# Nanobody design against N-(5'-phosphoribosyl)anthranilate isomerase

Target, from Bacteroidota: MIVKVCGMRLASNIREAETSGADWMGFIFYERSPRFVGTLPEYLPQHLQRVGVFVNSDYSYIINKVCQFRLDYVQLHGQESPELCRSLHQAGAGVIKAFALREPDDLKQTALYAPYCDWFLFDTPSDAYGGSGKRFDWKLLDSYEGPLPFLLSGGLSPESIESLSRFRNPWWQGIDLNSGFELHPGEKDIPRLKTFINLFKTLDL

Starting nanobody, numbered sequentially along the chain: QVQLVETGGGLVQPGGSLRLSCTASGFKYRIPTSTWYRQAPGKQRELVAVIYAFLGDTNYTDSVRGRFTISRDNTKNMVYLQMNSLKPEDTAVYYCNVNRQNSWGQGTQVTVSS

Here is the predicted structure of the unmutated complex.
């Protein structure tokens, strides 16, 4: 199981998070995010895969960040086209396409992306509109037929461990951790993160 | 579970050539960035070459630049190190790393001796 820690900004926090047992580290390049990485940190992880997170950015902006941060993956978290995914994939980047799931029909579009991506990420729709704050019903993923592996995302916290221990899907290959593990937006609570990752990796999944 | 197998080492005379290969078995996913390291007896492990995800961009340590070439075949999930104009100081165990992971395989011995 892959553990991704997303929303990293500060060099000292990046150094500490690198020792947490995480496999992937995410950097957010969406200017409206409170976790936006405005400048290159003085330290980037040496032993983790580097993931850049974008929302409706054009190809040239994405490639600039890939070169600047030496990213391994690009995560497309908006309404990006399959054609953009193809272009990035052909250029050699690993490609993660994120989908916000409300209903089973949202999974139908994944077939258009599968030839051009390496991973999917399934997320809870934004609560910017005053939603319930609940995670999407993971049973929606019973209708996902692959073929790509996916990360489970959206509102994961230490309290999610029991739900994660019960979740089963043949294409589920990891989790995405962010706000549920922070002191402040863009600064991870390292003891909380280490404790959770250690527990998660002991689960018999 | 990813397992790394390095091959292609051997004994070669100065000025000779070898091609090292790295196979990542059990790996189901794309390998965007790959690295070769080496460790000579009594020395610390050192970076030799890296191939980055984007457009096959590469970098080398100064002592091998112009002599060694790192490359990748995504269809075979293979990483290569072509070593030309070998010198006695290139003698080492060579290791690949395909995931920025701090785990190592057995490596492959390269010995350059007359």
């Amino acid at each position: 199981m892959i553990v991704k820690v997303c929303g990293m900004r500060l060099a000292s926090n990046i150094r500490e998070a690198e020792t947490s047992g995480a496999d992937w580290m995410g950097f957010i390049f969406y200017e409206r995010s409170p976790r936006f990485v405005g400048t290159l940190p003085e330290y980037l992880p040496q032993h983790l895969q580097r993931v850049g997170v974008f929302v409706n950015s054009d190809y040239s902006y994405i490639i600039n960040k890939v070169c600047q941060f030496r990213l391994d993956y690009v995560q497309l978290h908006g309404q990006e086209s399959p054609e953009l995914c193809r272009s990035l994939h052909q250029a050699g980047a690993g490609v993660i396409k994120a989908f916000a799931l409300r209903e089973p029909d949202d999974l139908k579009q994944t077939a258009l992306y599968a030839p051009y991506c390496d991973w999917f990420l399934f997320d809870t729709p934004s609560d910017a509109y005053g939603g319930s704050g609940k995670r999407f019903d993971w049973k929606l993923l019973d209708s996902y037929e692959g073929p790509l592996p996916f990360l489970l995302s959206g509102g994961l916290s230490p309290e999610s461990i029991e739900s994660l221990s019960r979740f089963r899907n043949p294409w589920w290959q990891g989790i995405d951790l962010n706000s549920g593990f922070e002191l402040h937006p863009g600064e991870k609570d390292i003891p909380r993160l280490k404790t959770f990752i250690n527990l998660f990796k002991t689960l018999d999944l | 579970q990813v397992q790394l197998v390095e091959t292609g080492g051997g004994l070669v005379q100065p000025g000779g050539s070898l091609r090292l290969s790295c196979t990542a078995s059990g790996f189901k996913y794309r390998i965007p960035t790959s690295t070769w390291y080496r460790q000579a007896p009594g020395k610390q492990r050192e970076l030799v070459a890296v191939i980055y995800a984007f457009l096959g961009d590469t970098n080398y340590t100064d002592s091998v630049r112009g002599r060694f070439t790192i490359s990748r075949d995504n269809t075979k999930n293979m990483v290569y190190l072509q070593m030309n104009s070998l010198k006695p100081e290139d003698t080492a165990v060579y290791y690949c790393n395909v995931n920025r992971q701090n785990s190592w395989g057995q490596g492959t011995q390269v010995t350059v001796s007359s």

All structures are predicted, and every binding outcome is computed from those models rather than measured.

## CDR1 and its neighbouring loops

Problem: In the starting template, binder Y29 rests on target W119, while binder R30 hydrogen-bonds to target Y73 and G92 and lies against D118. What does Y29F/R30H do?

Solution: It is predicted to weaken binding, and no reliable pose emerges. Histidine may lack arginine's reach, though the lost tyrosine hydroxyl could also matter.

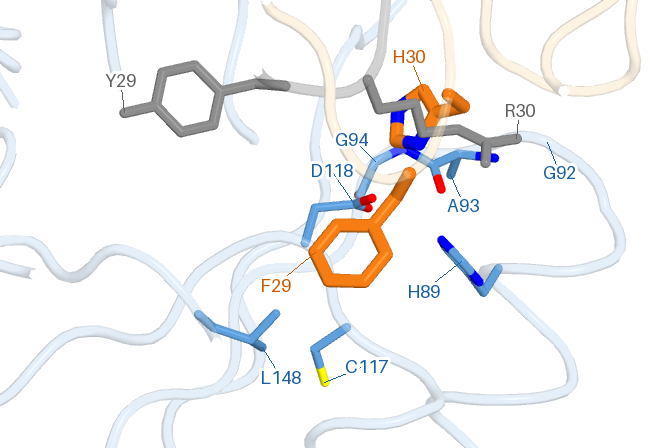
Y29F/R30H overlaid on the template's pose near target H89, G92 and D118, with old side chains gray, new ones orange and target residues blue. These views use one predicted model apiece and draw its polar contacts as dashes; some don't hold up in repeat predictions, and the text doesn't count them.

Problem: R30S/N99S replaces the same arginine and a CDR3 asparagine that grazes target Q49. How does it fare?

Solution: Weaker binding is predicted, with no dependable placement. Serine is probably too short to stand in for R30, but neither mutation is tested alone.

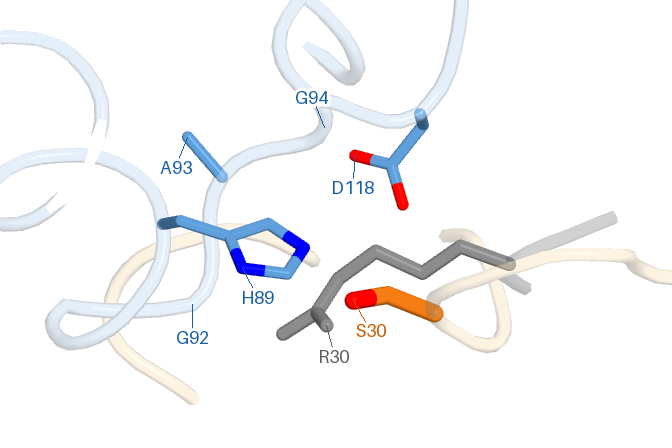
R30S overlaid on the template's pose near target H89, G92 and D118.

Problem: Binder Y29 contacts target W119, and A53 in CDR2 brushes target L71, D72 and A91 to A93. What follows from Y29G/A53L?

Solution: This step is predicted to weaken binding and leaves the pose uncertain. Glycine gives up the ring against W119, and the branched leucine may fit poorly.

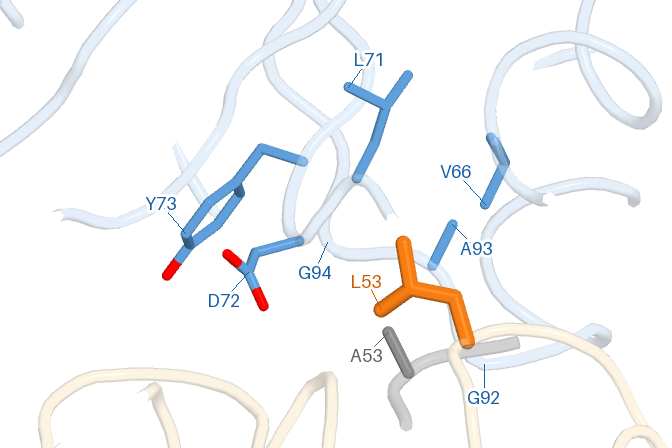
A53L among target L71, D72, G92 and A93.

## Around target H47 and D72

Problem: Binder N99 skims target Q49. R100 lies on target H47 and L48 and forms a salt bridge with D72, close to the positive R50. What happens with N99S/R100S?

Solution: Binding is predicted to weaken sharply, and the model finds no trustworthy pose. Two serines probably leave too little side chain to cover this patch.

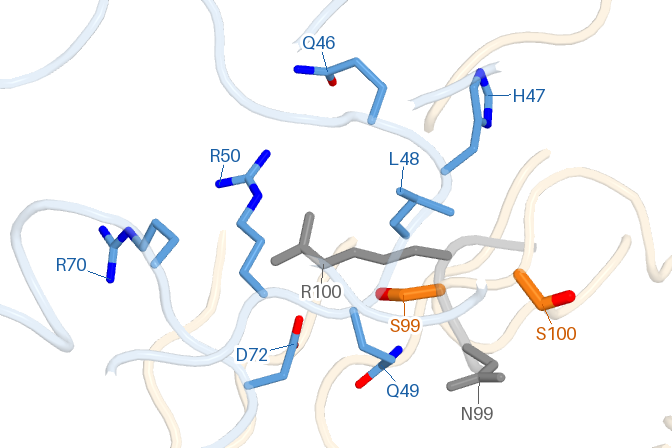
N99S/R100S overlaid on the template's pose near target H47, L48, Q49 and D72.

Problem: P32L/R100F changes that CDR3 arginine and a CDR1 proline that sits on target D72 and Y73. What is the effect?

Solution: The pair is predicted to strengthen binding greatly and becomes the template. L32 extends its packing to target G94, and F100 covers H47 and L48, giving up the salt bridge but removing a positive charge near R50. Binder Y29 gains target I2 and Q173, while R30 trades its old hydrogen bonds for one to A93 and a salt bridge with D118. Better nonpolar packing is a plausible cause.

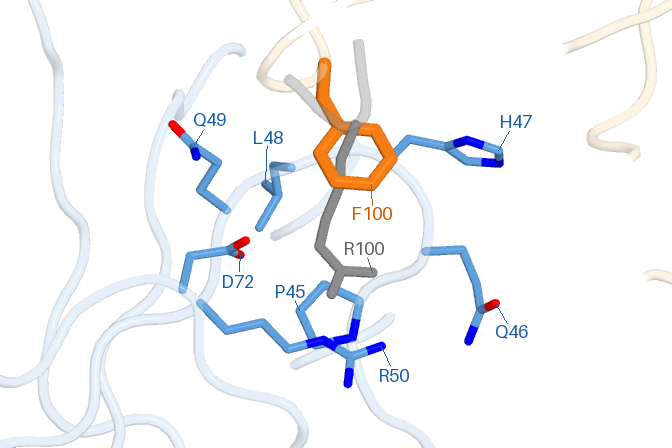
R100F beside target H47, L48, R50 and D72.

## The CDR2 tip and the CDR1 side

Problem: Binder F54 lies against target I63, V66, C67 and A91 to A93, and N99 now hydrogen-bonds to target Q49. How does F54W/N99A compare?

Solution: It is predicted to weaken binding substantially. W54 hydrogen-bonds to the backbone of A91 but loses C67, and A99 has no lasting contact. The pose moves, and binder Y29 leaves I2 and Q173. The bulkier ring, the missing Q49 bond or both may be responsible.

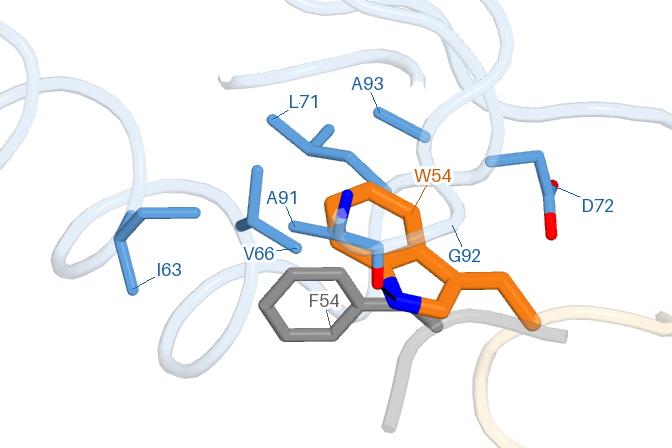
F54W beside target I63, V66 and A91.

Problem: Binder R30 touches target H89, bonds to the backbone of A93 and pairs with D118, while A53 lightly meets A91 and G92. What about R30H/A53T?

Solution: Much weaker binding is predicted, without a reliable pose. Histidine is shorter and mostly neutral, so it probably cannot keep the salt bridge, although threonine may share the blame.

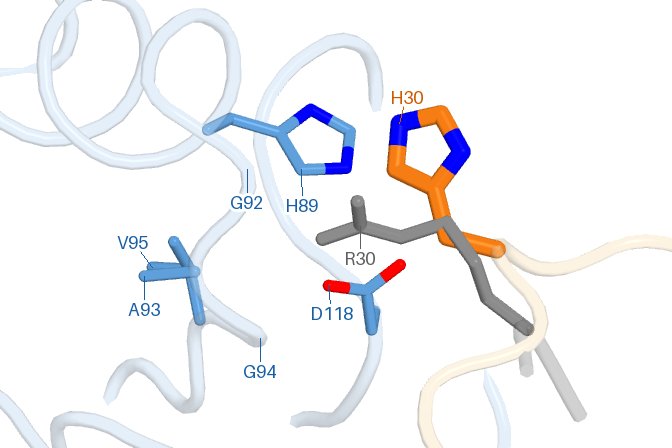
R30H near target H89, A93 and D118.

Problem: Y29M/Y52E replaces two binder tyrosines, the first touching target I2, W119 and Q173, the second resting on R70. What results?

Solution: The step is predicted to weaken binding markedly, and the pose is unresolved. Methionine cannot keep the tyrosine's hydrogen bond to Q173, and glutamate may be repelled by target D72.

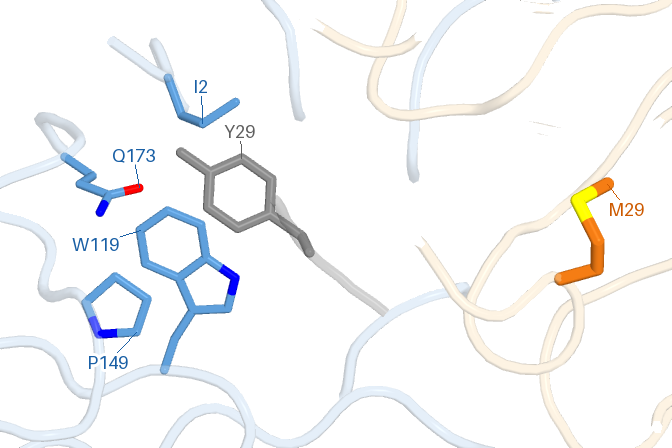
Y29M overlaid on the template's pose near target I2, W119 and Q173.

## Charge and ring contacts in CDR1 and CDR3

Problem: Binder R30 pairs with target D118, and F100 covers target H47 and L48. What does R30E/F100Q bring?

Solution: It is predicted to weaken binding considerably, with no convincing pose. Glutamate would face the like charge of D118, and glutamine offers less nonpolar surface than phenylalanine.

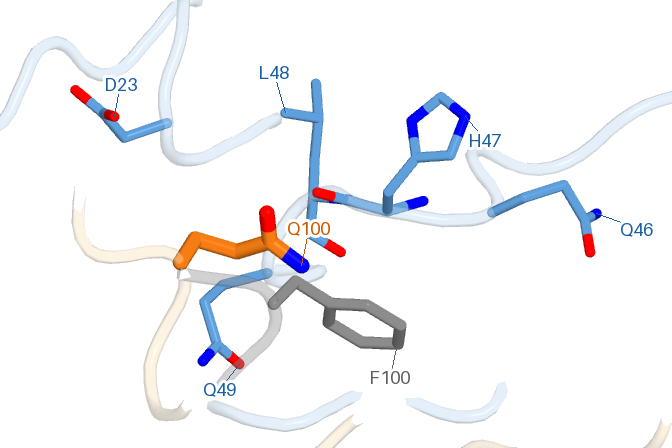
F100Q near target H47, L48 and Q49.

Problem: Y29F/F100R removes the hydroxyl from the binder tyrosine on target I2, W119 and Q173, and restores arginine over H47 and L48. Where does that lead?

Solution: Predicted binding is about unchanged, and the template stays. F29 has no stable contact and binder N99 loses its Q49 bond, while R100 regains the D72 salt bridge and bonds to the backbone of R70. Gains and losses may cancel. Since arginine is tolerated here, P32L probably supplied much of the earlier gain.

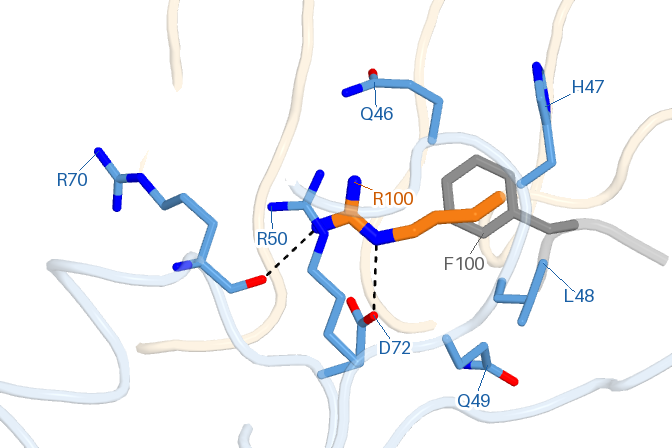
F100R among target H47, L48, R50, R70 and D72.

## CDR2 against the target helices

Problem: Binder A53 only grazes target A91 and G92, whereas F54 spans I63, V66, C67 and A91 to A93. What does A53R/F54V do?

Solution: It is predicted to strengthen binding and is carried forward. R53 lies against G92, and V54 keeps V66, G92 and A93. Elsewhere, binder T33 hydrogen-bonds to target Q49, framework Y37 bonds to H47, and Y52 reaches D72. The smaller valine may let the nanobody settle closer.

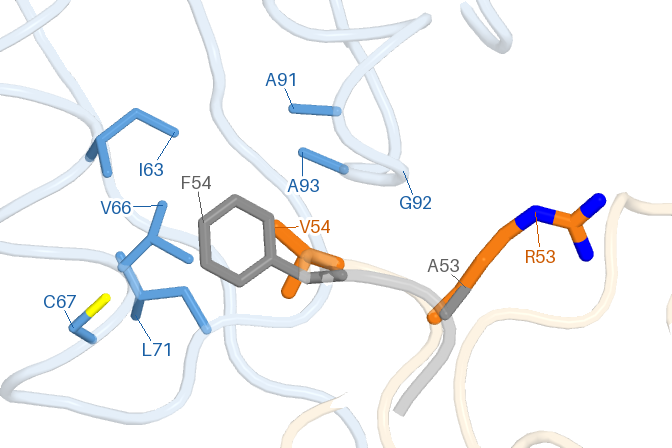
A53R/F54V near target V66, G92 and A93.

Problem: Binder V54 touches target V66, G92 and A93, and N99 bonds to Q49. How does V54F/N99D fare?

Solution: This pair is predicted to weaken binding. F54 recovers I63, C67 and A91, and D99 keeps the Q49 bond, but the contacts just gained by binder T33, Y37 and Y52 disappear. That reversal suggests the ring hinders seating elsewhere, though the new charge may contribute.

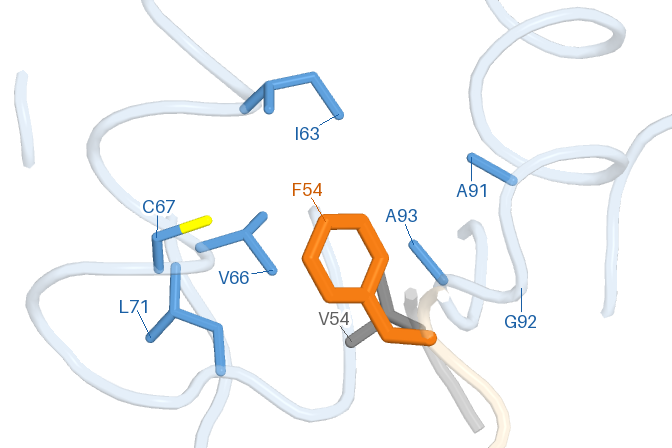
V54F beside target I63, V66, C67 and A91.

## Around target R70

Problem: Binder Y29 contacts target I2, W119, P149 and Q173, and Y52 lies on R70 and D72. What comes of Y29N/Y52F?

Solution: Binding is predicted to weaken. N29 retains only W119, F52 keeps both partners, and binder L32 loses D72. The reduced coverage at position 29 is the likelier cause.

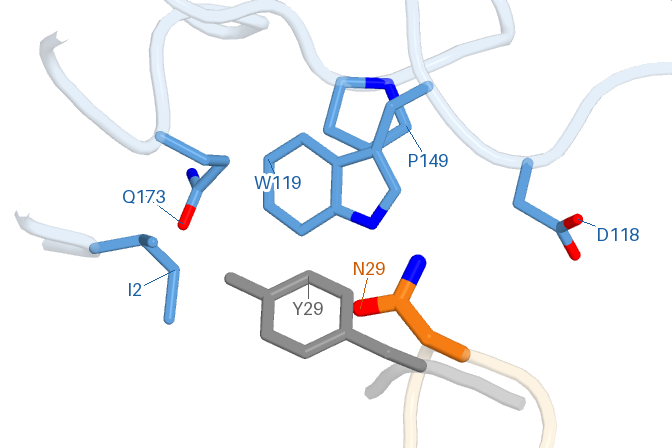
Y29N near target I2, W119, P149 and Q173.

Problem: Y52R/D57M replaces the binder tyrosine on target R70 and D72 and the aspartate that forms a salt bridge with R70. What is the outcome?

Solution: The step is predicted to strengthen binding and gives a new template. R52 pairs with D72 and bonds to the backbone of R70, while M57 lies along V66, C67 and R70. These gains apparently outweigh the lost salt bridge, the nearby charge of target R50, and the packing lost by binder L32 and N59.

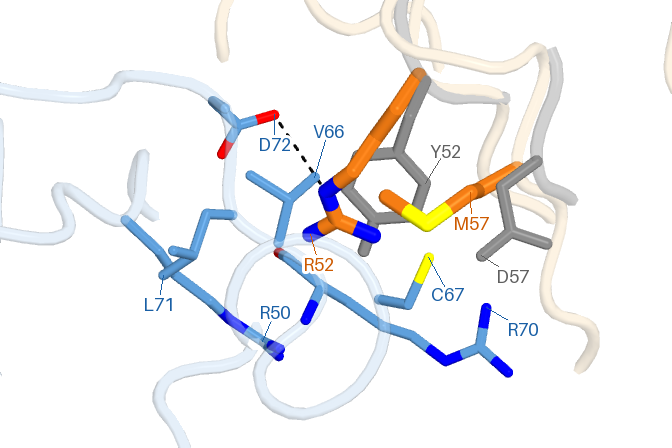
Y52R/D57M beside target V66, C67, R70 and D72.

Problem: Binder R52 engages target R70 and D72, and F100 covers Q46 to Q49. What does R52K/F100S do?

Solution: It is predicted to weaken binding, so the template stands. K52 preserves the salt bridge and backbone bond, but S100 hardly meets the loop, and binder T33 loses Q49. Losing the ring is the more probable explanation.

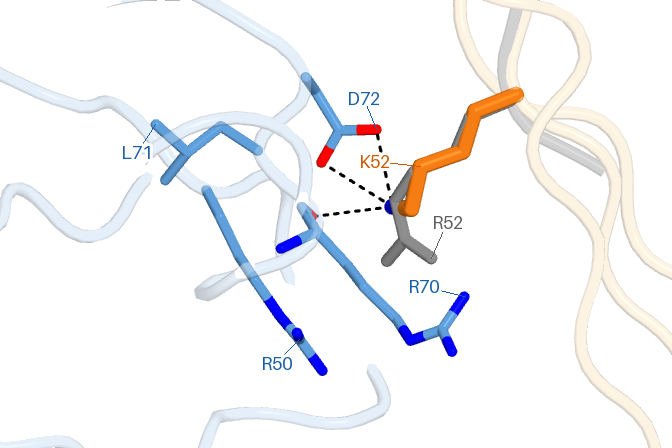
R52K near target R50, R70 and D72.

## What the target wants

The best design carries P32L/Y52R/A53R/F54V/D57M/R100F. It has a confidently modelled interface and is predicted to bind far more strongly than the start.

Its sequence: QVQLVETGGGLVQPGGSLRLSCTASGFKYRILTSTWYRQAPGKQRELVAVIRRVLGMTNYTDSVRGRFTISRDNTKNMVYLQMNSLKPEDTAVYYCNVNFQNSWGQGTQVTVSS

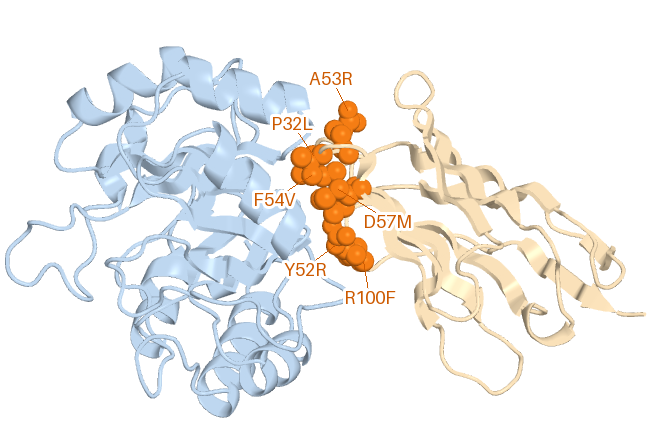
The whole final complex, with the target pale blue, the binder pale orange and side chains that differ from the start as orange spheres.

Because the mutations came in pairs, each position's role is an inference. In the binder's CDR1, the predictions favor arginine at 30 for target D118, leucine at 32 against Y73 and G94, and tyrosine at 29 for W119 and Q173, although phenylalanine was tolerated alongside R100.

In CDR2, they favor a positive residue at 52 for target D72, arginine at 53 with compact valine at 54 by G92, and methionine at 57 along V66 and C67. In CDR3, they favor asparagine at 99 for target Q49 and a large side chain at 100, phenylalanine or arginine, over H47 and L48.

They disfavor replacing binder R30, non-aromatic residues at 29, glutamate at 52, bulky rings at 54, and serine or glutamine at 100.